Q: The target is the putative glutamine amidotransferase MTH_191 from Methanothermobacter thermautotrophicus: CGIAGVVYKDGKLHSVGADMTRMLHALQHRGPDSAGFAIYGGLGLEENDYLLNIEVKDKPGLLDMVKETVELVSPIGSDEVIPSVENHIIYRCRITLESFSQLKPLIMDIDSIDDVIVLNGSHSFEMIKDVGSVLEIADRYDTWSKKGTHAIGHTRFSTESIVDRYHAHPFQSYIIPDITVVHNGQITNYWKIREPLERKGHIFETNNDTECIVHYVADKLASGYSLEEALEQSVKDMDGPFSYIVGTPQGVGIAKDQLGLRPGVMAENDEVFAVASEEVSLREVMDTSEVEQISPGEVRVYEI

The starting binder is a nanobody: EVQLVESGGGLVQPGGSLRLSCAASGSIFSIYAMAWYRQAPGKGRELVAGISSGGSTSYADSVKGRFTISRDNAKNTLYLQMNSLRPEDTAVYYCAARIWTHSGYFDYWGQGTLVTVSS

Backbone model:
Amino acid sequence: CGIAGVVYKDGKLHSVGADMTRMLHALQHRGPDSAGFAIYGGLGLEENDYLLNIEVKDKPGLLDMVKETVELVSPIGSDEVIPSVENHIIYRCRITLESFSQLKPLIMDIDSIDDVIVLNGSHSFEMIKDVGSVLEIADRYDTWSKKGTHAIGHTRFSTESIVDRYHAHPFQSYIIPDITVVHNGQITNYWKIREPLERKGHIFETNNDTECIVHYVADKLASGYSLEEALEQSVKDMDGPFSYIVGTPQGVGIAKDQLGLRPGVMAENDEVFAVASEEVSLREVMDTSEVEQISPGEVRVYEI
Amino acid sequence: EVQLVESGGGLVQPGGSLRLSCAASGSIFSIYAMAWYRQAPGKGRELVAGISSGGSTSYADSVKGRFTISRDNAKNTLYLQMNSLRPEDTAVYYCAARIWTHSGYFDYWGQGTLVTVSS
């Protein structure tokens, strides 16, 4: 598995979709089965608008049921259908909600339709995750043209079986808006972390330890921690070999376990900050000989 | 947009107690996550305790079991009960209010209140 992140310091729109595609492709020479992107800053949505990203089995009438369910809550603005593999389509639509608190309940209502899975809903970032190689996904969704201020991404190769779009990274929590996580490694005490979060009302959709990370960070932010403070506390509380990148509307955060057993490198110049599992990935977005290893227990936050 | 004023600081003996208050005005208090920070001379500002808009609390390891954060949304007031005070708790204590939005977060800070723990 590989993880990557890129941040443009000037806060302006750059070709981060192309950047992330090249960074993830450089990590995917190891045999890719899925890839995922969170691309921030380029959607340009109005204040109360959200983008829903929905996996729908390609069969008669099902998309109409999805649209009808959405329309109970919001008129549908712009929308699109992206053909995907294994008899599925990806349906994307812009909606308007009275408040952020309506988003998760709507997602749950749509998820209740058989053969329909909401991949995410968001305001400030576009989530792209699918099965296939980085280049196949980039062509399918045209990641090459996506602009933004920062992005995070993930690649995975499978040993076997059908790779599920929903369990690909990034993972997202809906306790606060638009927070995402990509992760390499393992949280060995994840049940001990998860149980208190469930008691506070966090709803876990999977048993994936990366979902535990995004809920943990969101909970700390909701409790008044800064991003840096949340990440620092996570390094103290979580066991096992891990490296993760969190995306927020304002930037990225990076954390590495205290033993430092997972690979991670970063580099920075006047224009851009980048982090990746391997140096070859960093070189896709900057020309530098000054690459820094992420130290054991290190936390870094880059906010625009 | 929200204005925060701390009170309740002062001089106290080691082992003693103080209760800090933070009065909020100018915006809806109940939607904010709230926190207490402190800054000792020559050190950076550090988080002491946080409380979500729904009342869930978190504490720094150095104060866990000795300090209690609470909020009264009807009075727009945040509290920090500090027991078993130690000389290392000496600092200026700040109240912070935070709201996380899809554009990022916004924070607001009080001016601080001095707590001195010494014999």

Where is the site?

A: It includes the target's helical stretch D219 to S223, the following loop G224 to S226, and residues such as Y50, I176 and Q250. Numbering is sequential along each chain, with no antibody scheme. All structures and outcomes here are computed, and none has been checked by experiment.

Q: What does T101E/H102S/S103R do in the binder's CDR3?

A: The starting design has no reliable pose, so the old contacts are unknown. Predicted binding is weaker. The variant cannot be placed either, leaving the cause unclear.

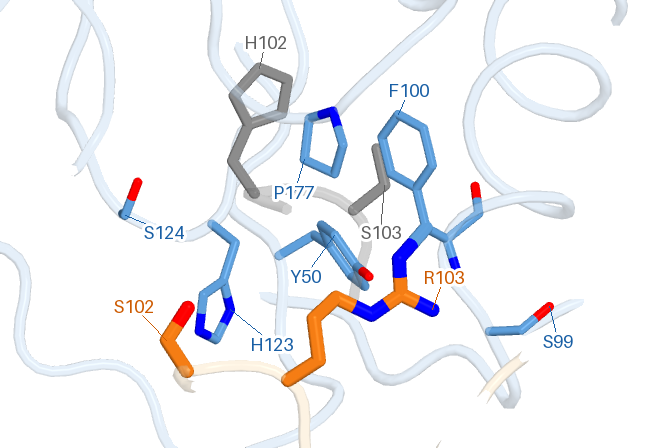
H102S/S103R near target Y50, H123 and S124, with the old binder laid onto the new pose, old side chains gray, new ones orange and target residues blue. Each close-up shows one of several predicted models, with close polar atoms joined by dashes; the text follows the consensus of the predictions, so the two can differ.

Q: And I31S/S58N/F106S?

A: These span all three CDRs, again without known contacts. Predicted binding is stronger, and this becomes the baseline for later mutations. A pose emerges in which N58 hydrogen-bonds to target K220 and S223 and rests against K220 and Y225. S31 and S106 make no lasting contact, so the asparagine's amide is a plausible contributor, though it is not tested alone.

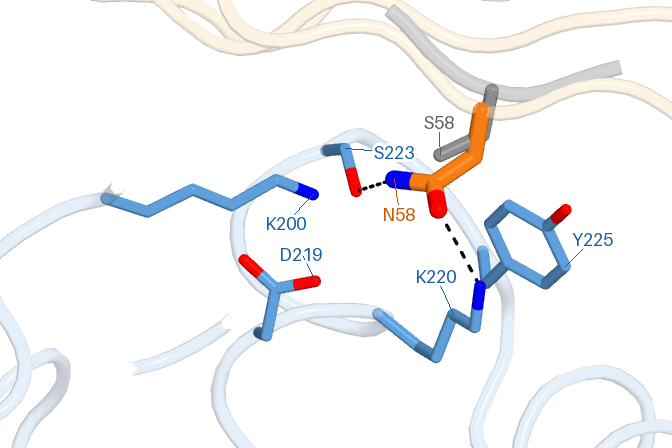
S58N among target K200, D219, K220, S223 and Y225.

Q: What about S27F/I28T in CDR1?

A: Neither old residue steadily touches the target. The pair weakens predicted binding, and the pose becomes uncertain. Contacts do not explain why.

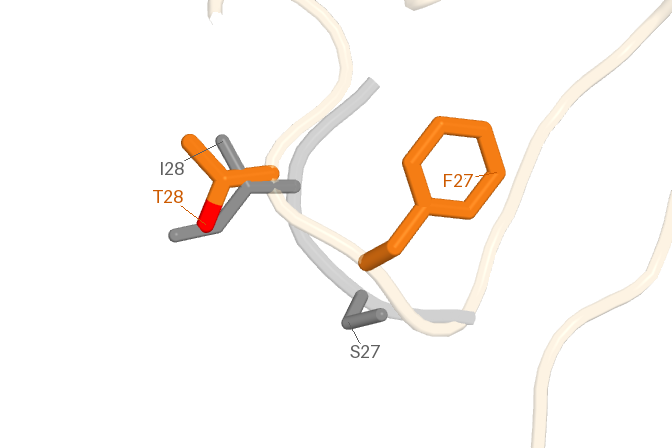
S27F/I28T, with no target residue close enough to draw.

Q: Suppose the step is S27F/I28T/S53Y?

A: Of these, only S53 in CDR2 reaches the target, grazing A222. Predicted binding is much weaker, with no dependable pose. Tyrosine may be too bulky here, although the accompanying pair is already unfavorable.

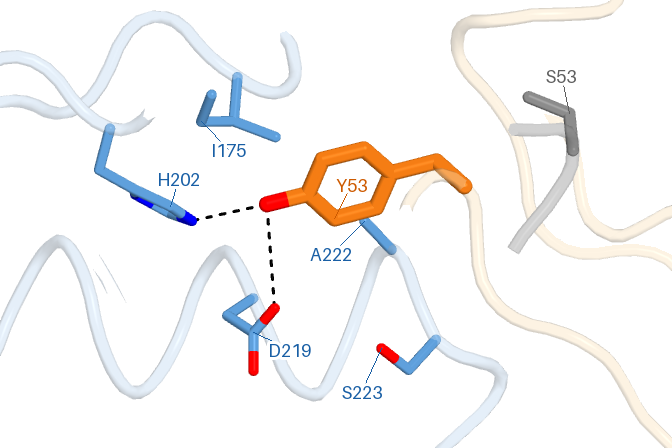
S53Y near target D219, A222 and S223.

Q: How does S27F/I28T/N58D fare?

A: Alongside the same pair, it replaces the amide bonded to target K220 and S223. The result is much weaker predicted binding. Without a settled pose, the aspartate's role is hard to read.

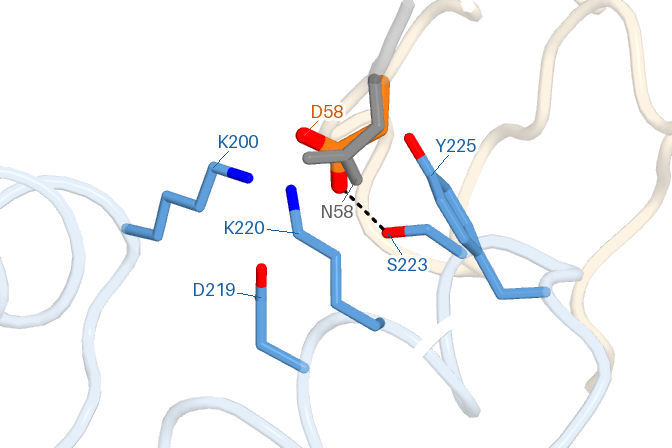
N58D beside target K220, S223 and Y225.

Q: And S27F/I28T/A96T?

A: A96, at the base of CDR3, lacks steady target contact, like the other two. Predicted binding again comes out much weaker. No trustworthy pose remains to suggest a reason.

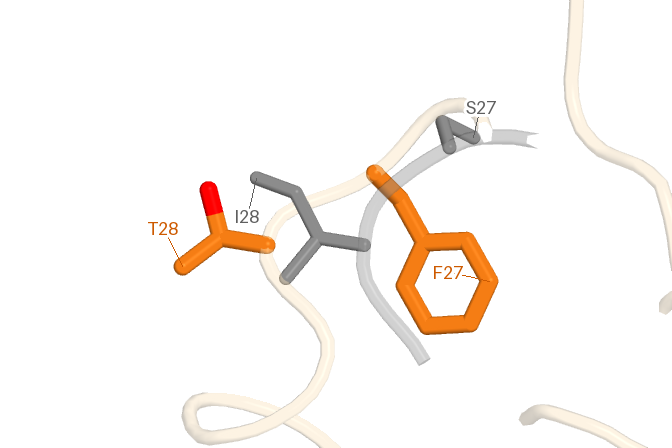
S27F/I28T, with no target residue in drawing range.

Q: What happens with A35S/S56N?

A: A35 in CDR1 brushes target G224, and S56 in CDR2 lies against target K200. Predicted binding is much stronger, and both mutations join the baseline. S35 still only brushes G224, while N56 keeps the K200 contact and adds a hydrogen bond to its backbone. Binder D61 also gains one to target Q233. Asparagine's longer reach may help, but neither mutation is isolated.

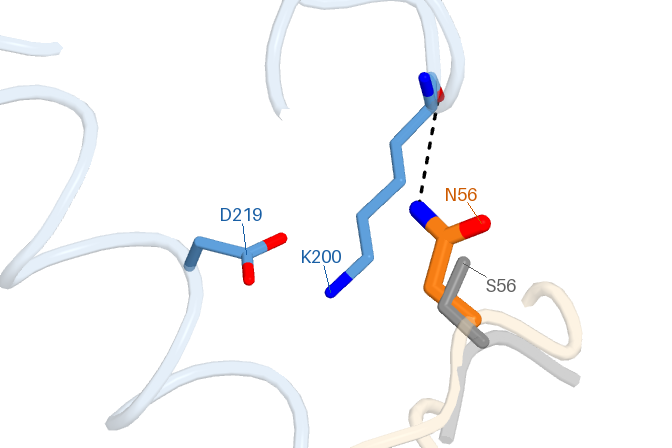
S56N with target K200 and D219.

Q: What does N58D do by itself?

A: N58 now hydrogen-bonds to target K200, D219, K220 and S223, and lies against Y225. Predicted binding is about the same, so the baseline stays. D58 forms salt bridges with both lysines and a hydrogen bond to Y225, but sits near the negative D219. Binder N56 and T57 lose their bonds to K200, while CDR3 gains contacts. These gains and costs may cancel.

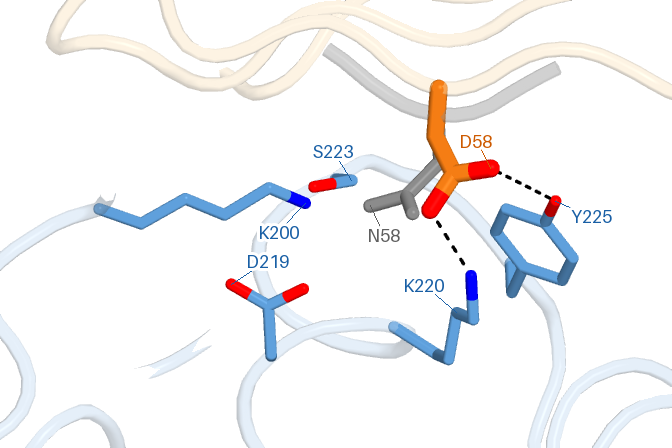
N58D amid target K200, D219, K220 and Y225.

Q: What about S35A/S53W/N56S?

A: S35 and S53 skim target G224 and A222, respectively, and N56 bonds to the target's K200 backbone. Predicted binding becomes much weaker, and the pose is unresolved. An earlier baseline held a pose with A35 and S56, which suggests that tryptophan fits poorly at 53.

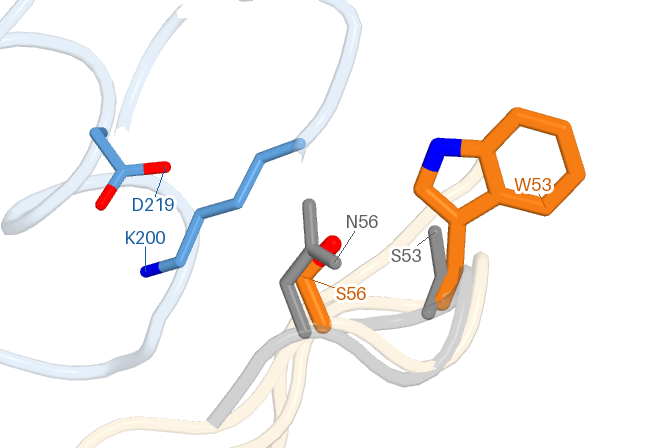
N56S/S53W with target K200 and D219.

Q: And S35A/N56S/Y105W?

A: The same two reversions accompany a change at CDR3's Y105, whose backbone hydrogen-bonds to target Q250. This gives much weaker predicted binding and no reliable pose. Undoing A35S/S56N probably costs something, and the larger ring may add to that.

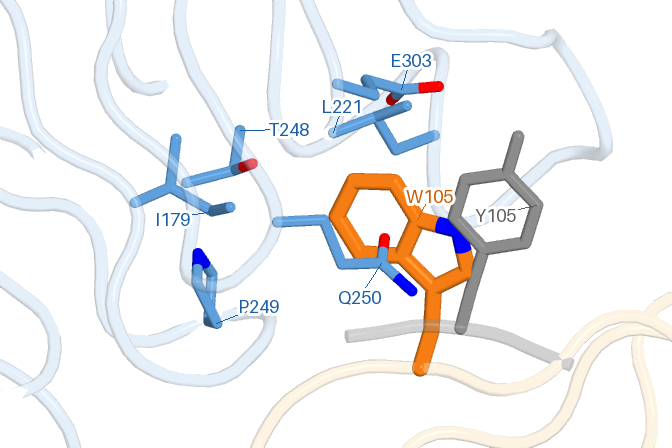
Y105W near target L221, P249, Q250 and E303.

Q: How does A33I/S53T/N58D compare?

A: A33 in CDR1 rests on target S223, S53 grazes target A222, and N58 holds its hydrogen-bond network. Predicted binding hardly changes, and the baseline stands. I33 reaches both A222 and S223, T53 has no steady contact, and D58 again pairs with target K200 and K220 near D219. Binder Y37 and R98 gain hydrogen bonds while I51, T57 and D61 lose theirs, possibly an even trade.

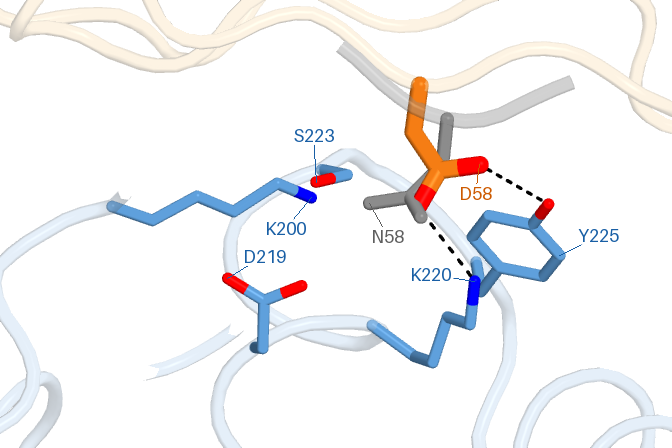
N58D surrounded by target K200, D219, K220 and Y225.

Q: What of I28T/A33I/S53T/N58D/D107Q?

A: A33, S53 and N58 start with those same contacts, while I28 and CDR3's D107 have no lasting ones. Predicted binding is slightly stronger, so all five are carried forward. I33 covers target A222 and S223. D58 forms a salt bridge with target K220 and a hydrogen bond to Y225, still near D219, while binder N56 loses its hold on target K200. Only I28T/D107Q separates this from the previous step, and neither new residue steadily meets the target, so any benefit seems indirect.

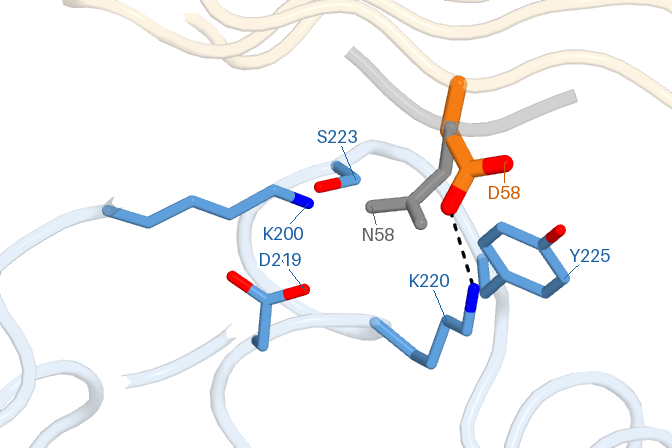
N58D next to target D219, K220 and Y225.

Q: And S27F/A96V?

A: Neither position has a steady target partner. Predicted binding is essentially unchanged, and the pair is not kept. The new side chains find no partner either, which may be why they matter little.

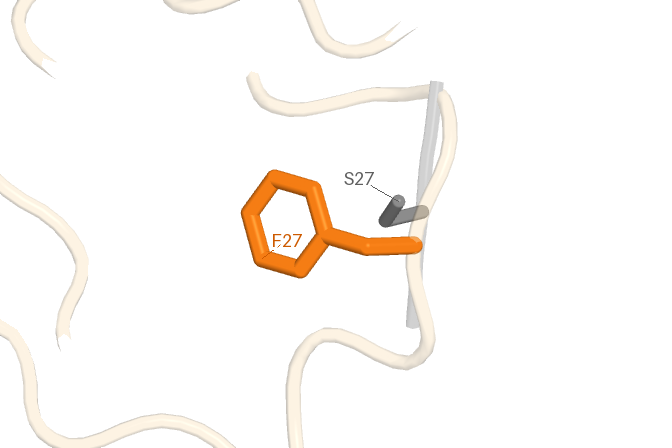
S27F, with no target residue near enough to show.

Q: What does I33L do?

A: I33 lies against target A222 and S223. With leucine, predicted binding is weaker. L33 retains only A222, and binder H102 loses target Y50, although binder Y105 gains contact with target E303. Isoleucine branches closer to the backbone, which may suit this surface better.

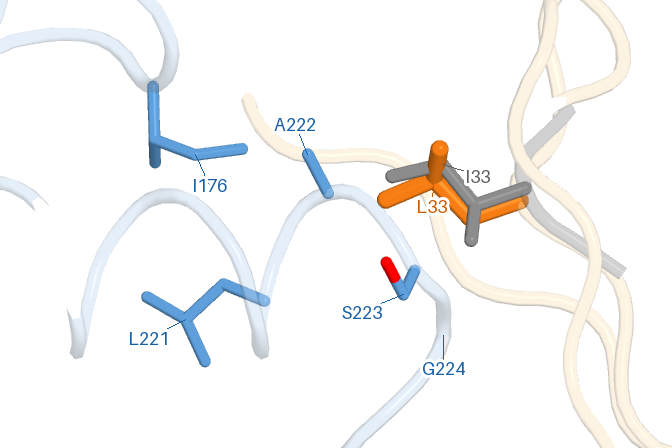
I33L near target L221, A222 and S223.

Q: Which design is best overall?

A: The one carrying I28T/I31S/A33I/A35S/S53T/S56N/N58D/F106S/D107Q: EVQLVESGGGLVQPGGSLRLSCAASGSTFSSYIMSWYRQAPGKGRELVAGISTGGNTDYADSVKGRFTISRDNAKNTLYLQMNSLRPEDTAVYYCAARIWTHSGYSQYWGQGTLVTVSS

Its predicted binding is much stronger than the starting design's, with moderate confidence in the modelled interface.

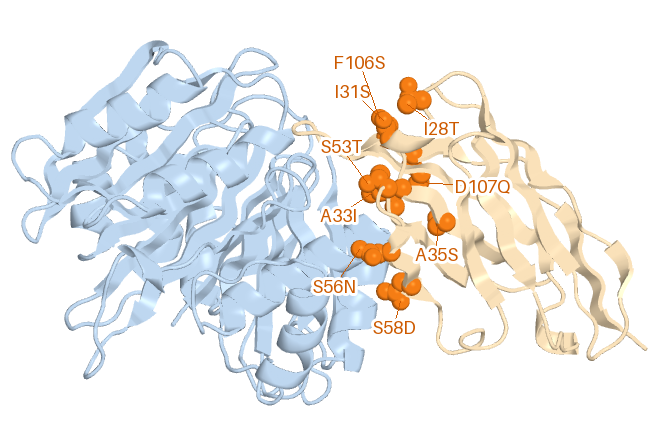
The final complex, with the target pale blue, the binder pale orange and side chains that differ from the start as orange spheres.

Q: What does this target want from a binder?

A: The predictions favor asparagine or aspartate at binder position 58, facing target K220 and Y225, and isoleucine over leucine at 33, against target A222 and S223. They also favor binder S35 and N56 as a pair.

In the framework, Y37 hydrogen-bonds to target E229, and nonpolar L47 meets target Y225. CDR3 supplies rings for packing: W100 against target I176 and L221, H102 against target Y50 and H123, and Y105 against target Q250. Its R98 bonds to the target's G224 backbone. Most of these positions are never varied, so their support comes mainly from the modelled contacts.

The predictions argue against large aromatics at 53, tryptophan at 105 and T101E/H102S/S103R, though each warning rests on mutations made in combination.